# Designing a minibinder for a Nosematidae trafficking protein

How can a small helical protein cover a surface where greasy side chains lie among serines and glutamates? Burying hydrocarbon is generally favorable, but burying a polar group without a partner has a cost. Here a 66-residue minibinder faces that problem on a trafficking protein particle complex subunit from Nosematidae.

Target sequence: MISYFFILNSSGSMIFSYQKSPKFDTNSLLVLCSSLHSLKYLISEISKPTHKDKFYFESQTISMYTTLTGISFIFVGNENTNQIFKKIYGDFCNFVMLDPFYILGMPINCEKFRPEQYF

Starting binder: PSLADKFRALKNTLKEVLKDSADELSLIVAKAMIKELKKHLDVKDPAVRKEIKSIIKVLQDFVDNN

A model of the two together, with the target as the first chain:
Amino acid sequence: MISYFFILNSSGSMIFSYQKSPKFDTNSLLVLCSSLHSLKYLISEISKPTHKDKFYFESQTISMYTTLTGISFIFVGNENTNQIFKKIYGDFCNFVMLDPFYILGMPINCEKFRPEQYF
Amino acid sequence: PSLADKFRALKNTLKEVLKDSADELSLIVAKAMIKELKKHLDVKDPAVRKEIKSIIKVLQDFVDNN
């Protein structure tokens, strides 16, 4: 099951969050997610010759998908997230990115975008 | 700032955020970071390697105490 899901913009700022059981310090979560984003970028500086747009934290508990536009989708839970990500990314494109009033990288405020339906 | 300086800054951030946190997410993230960082212990720059080892120690101490 997916316990946590976050979307970060290209700067590492949180633009969407979901917690199955919300019982924590929100500021610590924001800093932890930003730290995970920073770690991914710092590791890419070690492997500079690799010109890939994707980094994967492959563990049984965290999956992180980064798009060509730098938007990162983070799943925390004991699930294979690949199929769930494809559905969520489709919804993100259809309901968020195709909204003519949405500016990429801003917080998501869209009632039709409900990624938790796939958890 | 150097790459080693950037890793040191990340270490200091992690020390601060993990100081009083023992929730489920912090443990999951710490374990994932340790696993990922261990893949890069063969980095050429010894200053970067030192900071990576130091971050692993901070994270491992957190995991061991929680």
């Amino acid at each position: 099951m997916i316990s946590y899901f976050f979307i970060l913009n290209s700067s590492g700022s949180m633009i969407f969050s979901y917690q199955k059981s919300p019982k924590f310090d929100t500021n610590s979560l924001l800093v932890l997610c930003s730290s995970l984003h920073s770690l991914k970028y710092l590791i890419s500086e070690i492997s500079k010759p690799t010109h890939k747009d994707k980094f994967y934290f492959e563990s049984q508990t965290i999956s992180m998908y980064t798009t060509l536009t730098g938007i990162s989708f983070i799943f925390v839970g004991n699930e294979n997230t690949n199929q769930i990500f494809k559905k969520i990314y489709g919804d993100f494109c259809n309901f968020v990115m195709l909204d003519p009033f949405y500016i990429l990288g801003m917080p998501i405020n869209c009632e039709k975008f409900r990624p938790e339906q796939y958890f | 700032p150097s790459l080693a300086d950037k890793f040191r800054a990340l270490k200091n951030t992690l020390k601060e955020v993990l100081k009083d946190s023992a929730d489920e997410l912090s443990l999951i993230v710490a374990k994932a970071m340790i696993k990922e960082l261990k893949k890069h212990l063969d980095v050429k720059d010894p200053a970067v390697r030192k900071e990576i080892k130091s971050i692993i120690k901070v994270l491992q101490d957190f995991v061991d105490n929680n």

All structures and effects here are computed, not measured. Each mutant is built from the working design, the best so far, and compared with it. Mutated positions always belong to the binder.

## Mutant 1

E to H at position 24 and A to K at 32 replace residues that graze target Y4 and pack against target I62, respectively. With only these differences, would predicted binding stay the same?

Result: Yes, roughly, so neither is kept. H24 brushes target T61, while K32 reaches target L36 and F57. Binder L25 trades target Y4 and F6 for I62, so gains may offset losses.

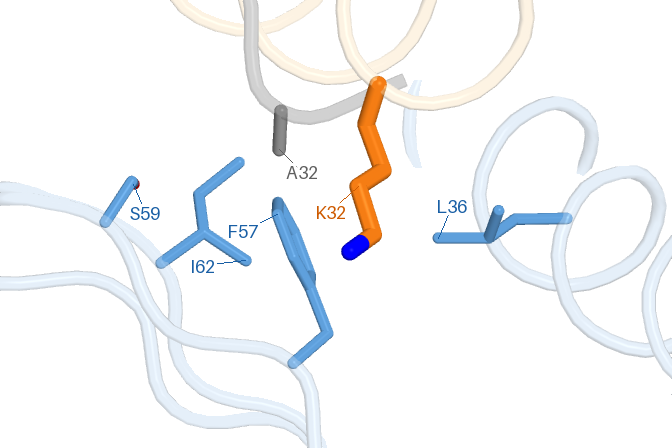
A to K at 32 with target L36, F57, S59 and I62; close-ups show old side chains gray, new ones orange and target residues blue. Each close-up shows one of several predicted models, with close polar atoms joined by dashes; only those that persist from model to model count as bonds in the text.

## Mutant 2

This mutant combines L to Y at position 3, L to I at 37 and V to Y at 48. The originals contact target E45, L39 and, faintly, I46, respectively. Is predicted binding better, worse or the same?

Result: Far worse, with no reliable placement on the target. The tyrosines may be too bulky, but no mutation is isolated.

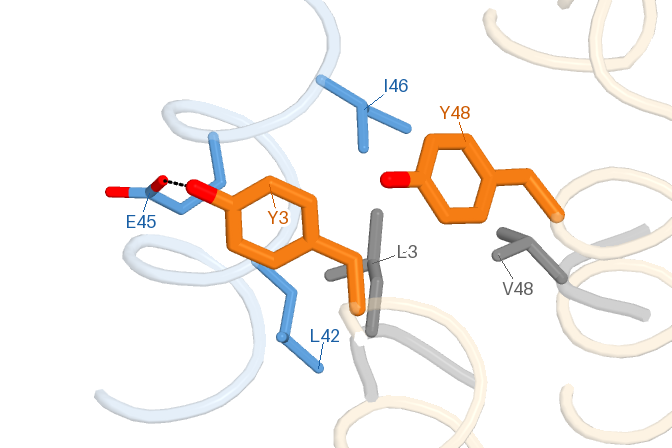
L to Y at 3 and V to Y at 48, with target L42, E45 and I46.

## Mutant 3

F to D at position 7 replaces a ring lying against target L42 and I46. Does predicted binding get worse or better?

Result: Far worse, and no credible complex emerges. Aspartate probably fails by removing hydrophobic bulk and putting a charge against hydrocarbon.

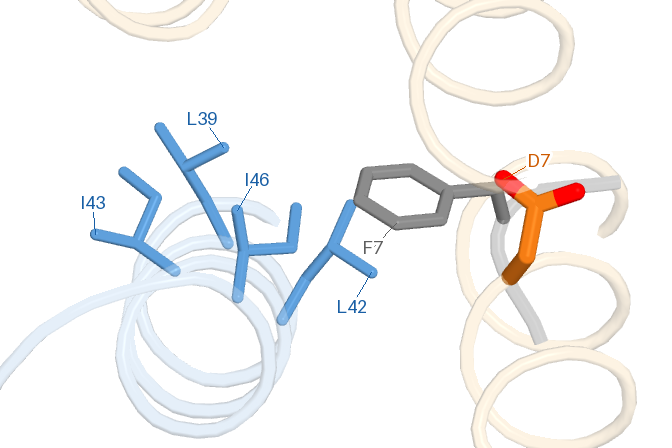
F to D at 7, with target L39, L42, I43 and I46.

## Mutant 4

L to I at position 10 alters a contact with target S35, L39 and L42, and D to S at 23 one with target F24. Would you keep this mutant?

Result: Drop it; predicted binding suffers. S23 still meets F24, but I10 swaps S35 for target S38, and binder F7 shifts from target I46 to L39. Isoleucine's branching may disturb the fit, though serine could contribute.

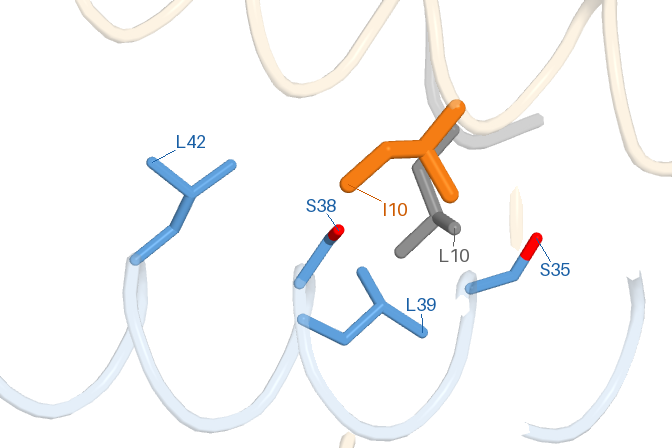
L to I at 10, with target S35, S38, L39 and L42.

## Mutant 5

A to S at position 32 adds a hydroxyl to the methyl group touching target I62. What is the net effect on predicted binding?

Result: Essentially none, so alanine stays. S32 retains I62 and hydrogen-bonds to target S59 and T61, perhaps only repaying the cost of shedding water.

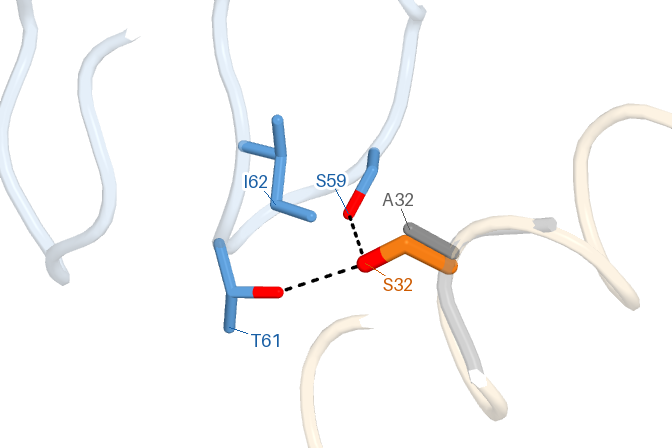
A to S at 32, with target S59, T61 and I62.

## Mutant 6

L to A at position 14 shortens a residue that just grazes target S35. Would predicted binding stay the same?

Result: No, it decreases. A14 has no lasting target contact, binder V29 loses target I62, and binder M33 loses target L36. Leucine may brace the binder's helices.

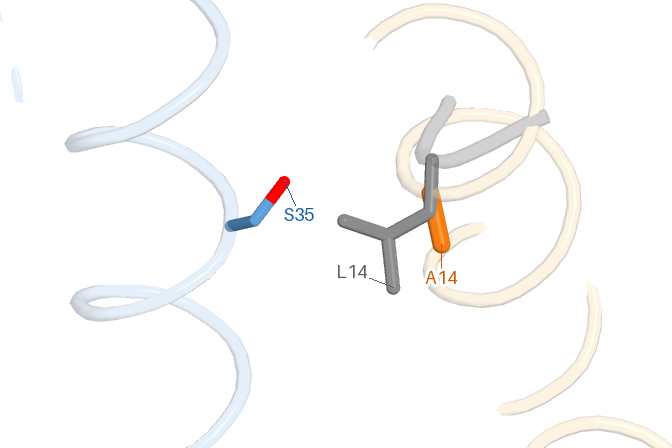
L to A at 14, with target S35.

## Mutant 7

K to R at position 6 changes a residue resting on target L42. Is predicted binding better, worse or the same?

Result: Better, and R6 joins the working design. It rests on the same leucine, so the contacts leave the gain unexplained.

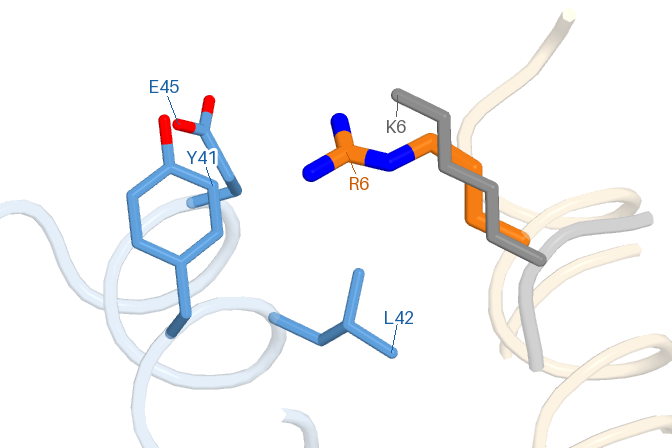
K to R at 6, with target Y41, L42 and E45.

## Mutant 8

L to A at position 25 accompanies V to D at 29. The leucine meets target Y4, F6 and V76, and the valine meets target I62. Which way does predicted binding move?

Result: Sharply down, with no dependable binding mode. Lost bulk or a buried charge could each be responsible.

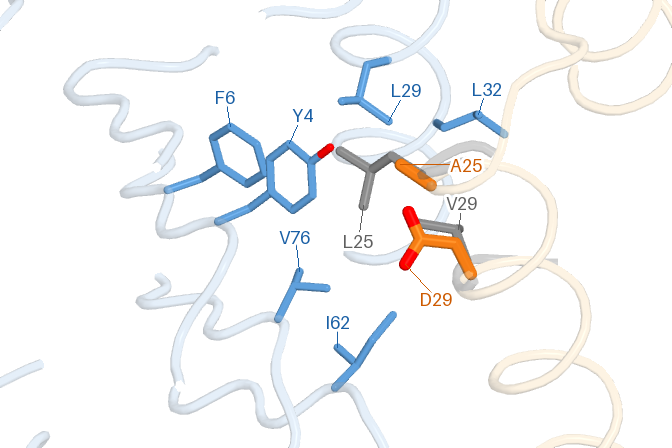
L to A at 25 and V to D at 29, overlaid on the working design's pose, with target Y4, F6, L29, L32, I62 and V76.

## Mutant 9

The mutations are L to F at position 14, L to V at 25 and E to T at 36. Binder L14 grazes target S35, L25 meets target Y4, F6 and V76, and E36 meets target I43 and F57. Keep or drop?

Result: Drop it; predicted binding suffers greatly. F14 presses on S35, but V25 touches only target Y4 and F24, and T36 only F57. Binder V17 and S21 lose target S28. Shorter side chains may underfill the site.

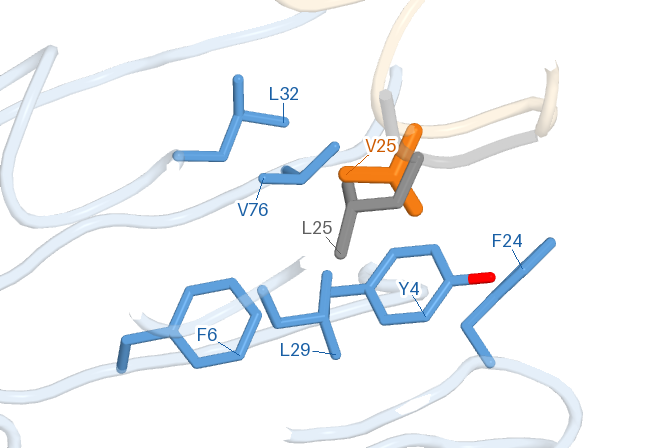
L to V at 25, with target Y4, F6, F24 and V76.

## Mutant 10

F to D at position 7 returns with T to V at 13 and M to L at 33. Binder F7 covers target L42 and I46, T13 grazes target V31 and S35, and M33 spans target S35, L36 and L39. What is the predicted net effect?

Result: A large loss, without a trustworthy pose. D7 alone did this earlier, so the others cannot be judged.

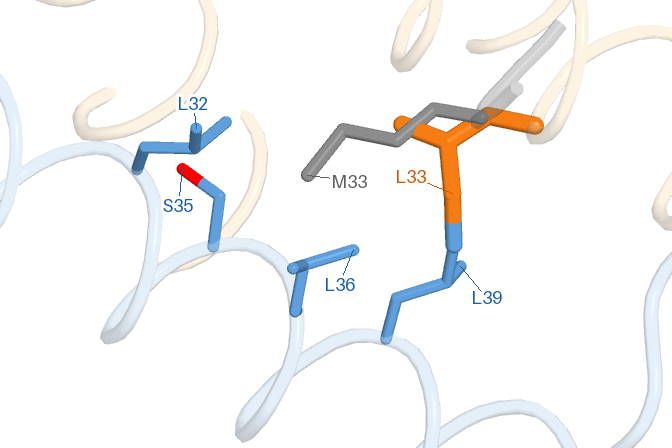
M to L at 33, with target L32, S35, L36 and L39.

## Mutant 11

I to F at position 52 enlarges a residue that scarcely reaches target I46. Would predicted binding stay the same?

Result: No, it decreases. F52 packs against I46 and binder R6 forms a salt bridge with target E45, but binder L3 loses E45 and L10 loses target L42. The ring may displace the first helix.

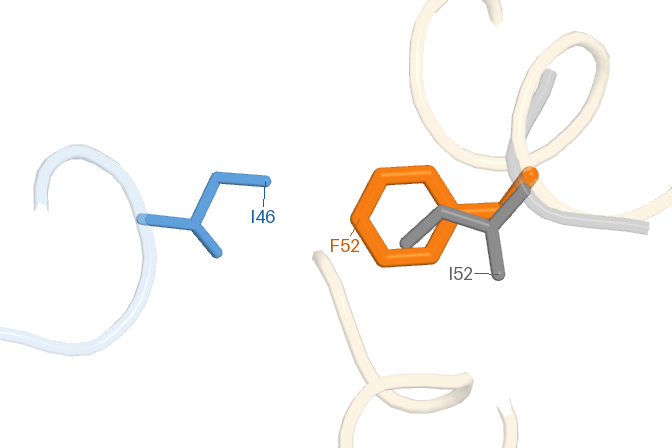
I to F at 52, with target I46.

## Mutant 12

L to I at position 14 and E to L at 24 replace light contacts with target S35 and Y4, respectively. Is predicted binding better, worse or the same?

Result: Far worse. I14 still grazes S35, and L24 brushes target F24. Despite new packing on target T61 and I46, binder V17 and S21 lose target S28, and L25 loses target F6, suggesting a shifted fit.

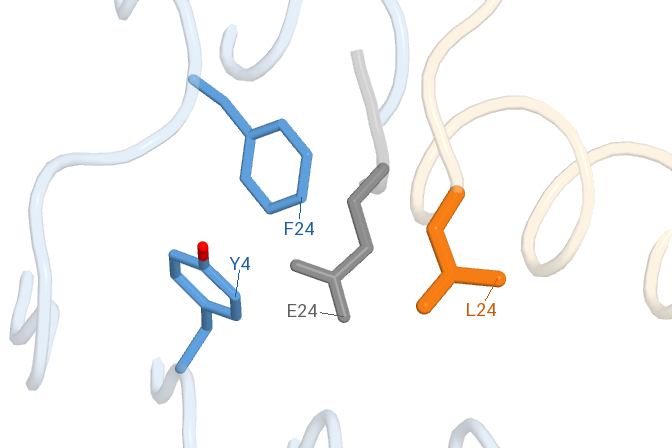
E to L at 24, with target Y4 and F24.

## Mutant 13

L to Q at position 14 and E to T at 24 alter the same light contacts with target S35 and Y4. Does predicted binding get worse or better?

Result: Worse. Q14 hydrogen-bonds to S35 and T24 packs against target F24, yet binder V17 and S21 again lose target S28. Every mutant lacking L14 fares worse, consistent with a shape-specific supporting role.

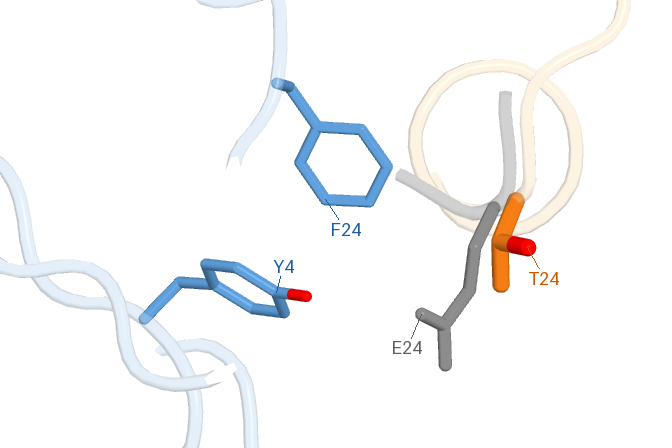
E to T at 24, with target Y4 and F24.

## Mutant 14

L to F at position 25 changes the contact with target Y4, F6 and V76, and E to Q at 36 that with target I43 and F57. Would you keep this mutant?

Result: Keep it; predicted binding improves, and both mutations carry forward. F25 gives up V76 but adds target L29, L32 and C33. Q36 retains F57 and hydrogen-bonds to the backbone of target E58. Fuller packing and an amide that can donate hydrogen bonds may both help.

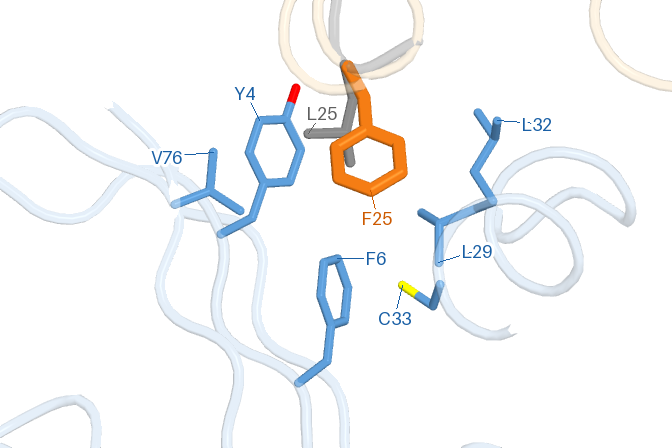
L to F at 25, with target Y4, F6, L29, L32, C33 and V76.

## Mutant 15

This mutant has F to W at position 7, V to T at 17 and K to R at 39. Binder F7 covers target L42 and I46, V17 meets target S28, V31 and L32, and K39 grazes target E58. What is the predicted net effect?

Result: A gain, and all three enter the working design. T17 and R39 retain the old contacts, while W7 adds target L39 and I43, and binder H40 gains I46. The broader ring is a plausible cause, though untested alone.

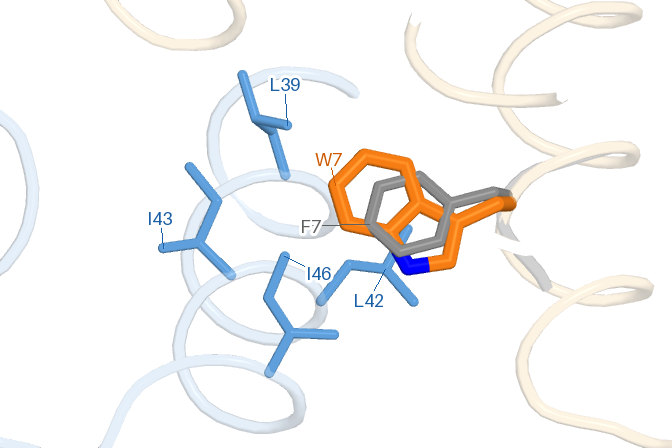
F to W at 7, with target L39, L42, I43 and I46.

## Mutant 16

R to Y at position 6 and K to E at 35 replace residues that rest on target L42 and brush target S59, respectively. Would predicted binding stay the same?

Result: No, it decreases. E35 packs against S59, but Y6 hardly reaches L42, and binder S21 loses its hydrogen bond to target S28. Poorer packing or repulsion near target E58 could be responsible.

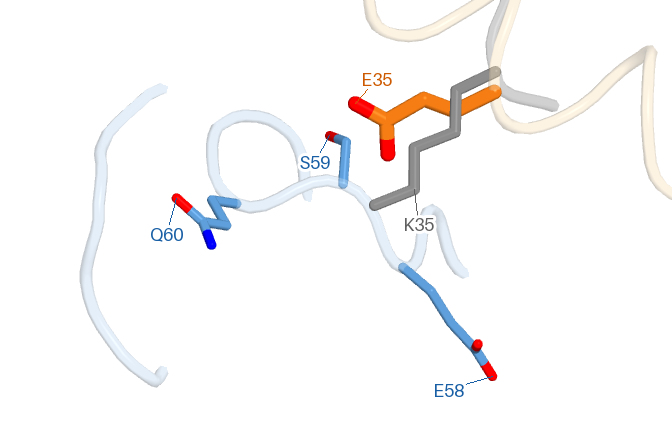
K to E at 35, with target E58, S59 and Q60.

## Mutant 17

L to F at position 37 enlarges a residue touching target L39. Is predicted binding better, worse or the same?

Result: Far worse. F37 still touches L39, but binder L10 no longer does, suggesting that the ring crowds a snug junction.

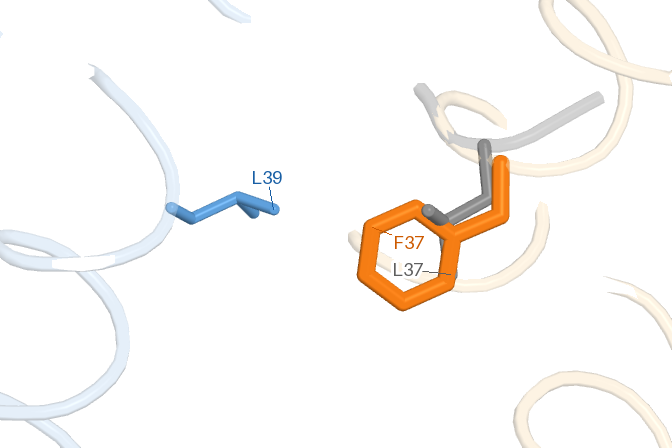
L to F at 37, with target L39.

## Mutant 18

A to E at position 32 and V to T at 43 change contacts with target I62 and I46, respectively. Which way does predicted binding move?

Result: Sharply down. E32 lies against target F57 and I62, T43 only skims I46, and binder Q36 loses target I43. Since serine and lysine seem tolerated at 32, negative charge there or lost hydrophobic contact at 43 may be the cause.

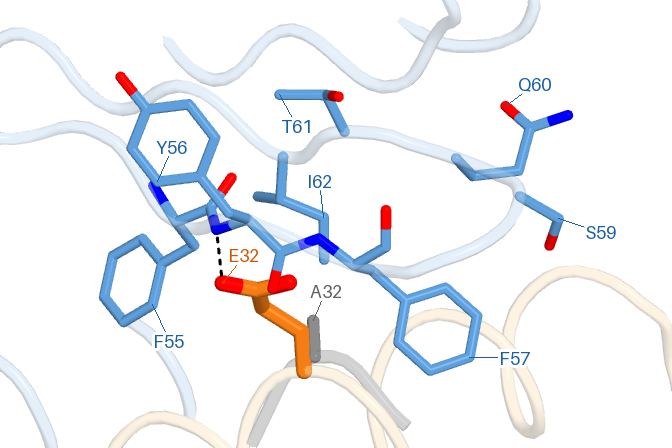
A to E at 32, with target F57, S59, T61 and I62.

## What this target wants

Mutant 15 is the overall best, with a confidently modelled interface and far better predicted binding than the start. It carries R6, W7, T17, F25, Q36 and R39.

Final binder: PSLADRWRALKNTLKETLKDSADEFSLIVAKAMIKQLKRHLDVKDPAVRKEIKSIIKVLQDFVDNN

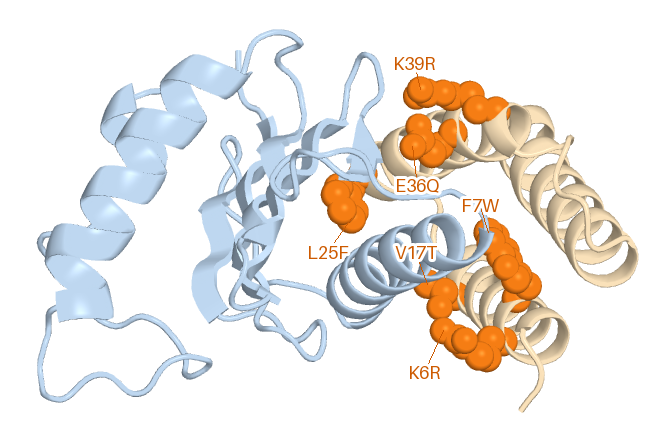
The final complex, with the target pale blue, the binder pale orange and side chains that differ from the start as orange spheres.

The predictions favor large aromatics at two binder positions: W7 over target L39, L42, I43 and I46, and F25 among target Y4, F6, L29, L32 and C33. Both arrived with other mutations, so their individual contributions are uncertain. Binder L10, I28, V29, M33 and L37 supply further nonpolar packing, with L14 apparently in support. Arginine is preferred to lysine at 6, alanine or serine suits 32, and binder S21, E24 and H40 hydrogen-bond to target S28, Y4 and S47, respectively.

The predictions argue against aspartate at 7, phenylalanine at 37 or 52, and replacing L14. Less certainly, they disfavor shrinking 25 or placing acids at 29 and 32. A new contact seems to help only when the surrounding fit survives.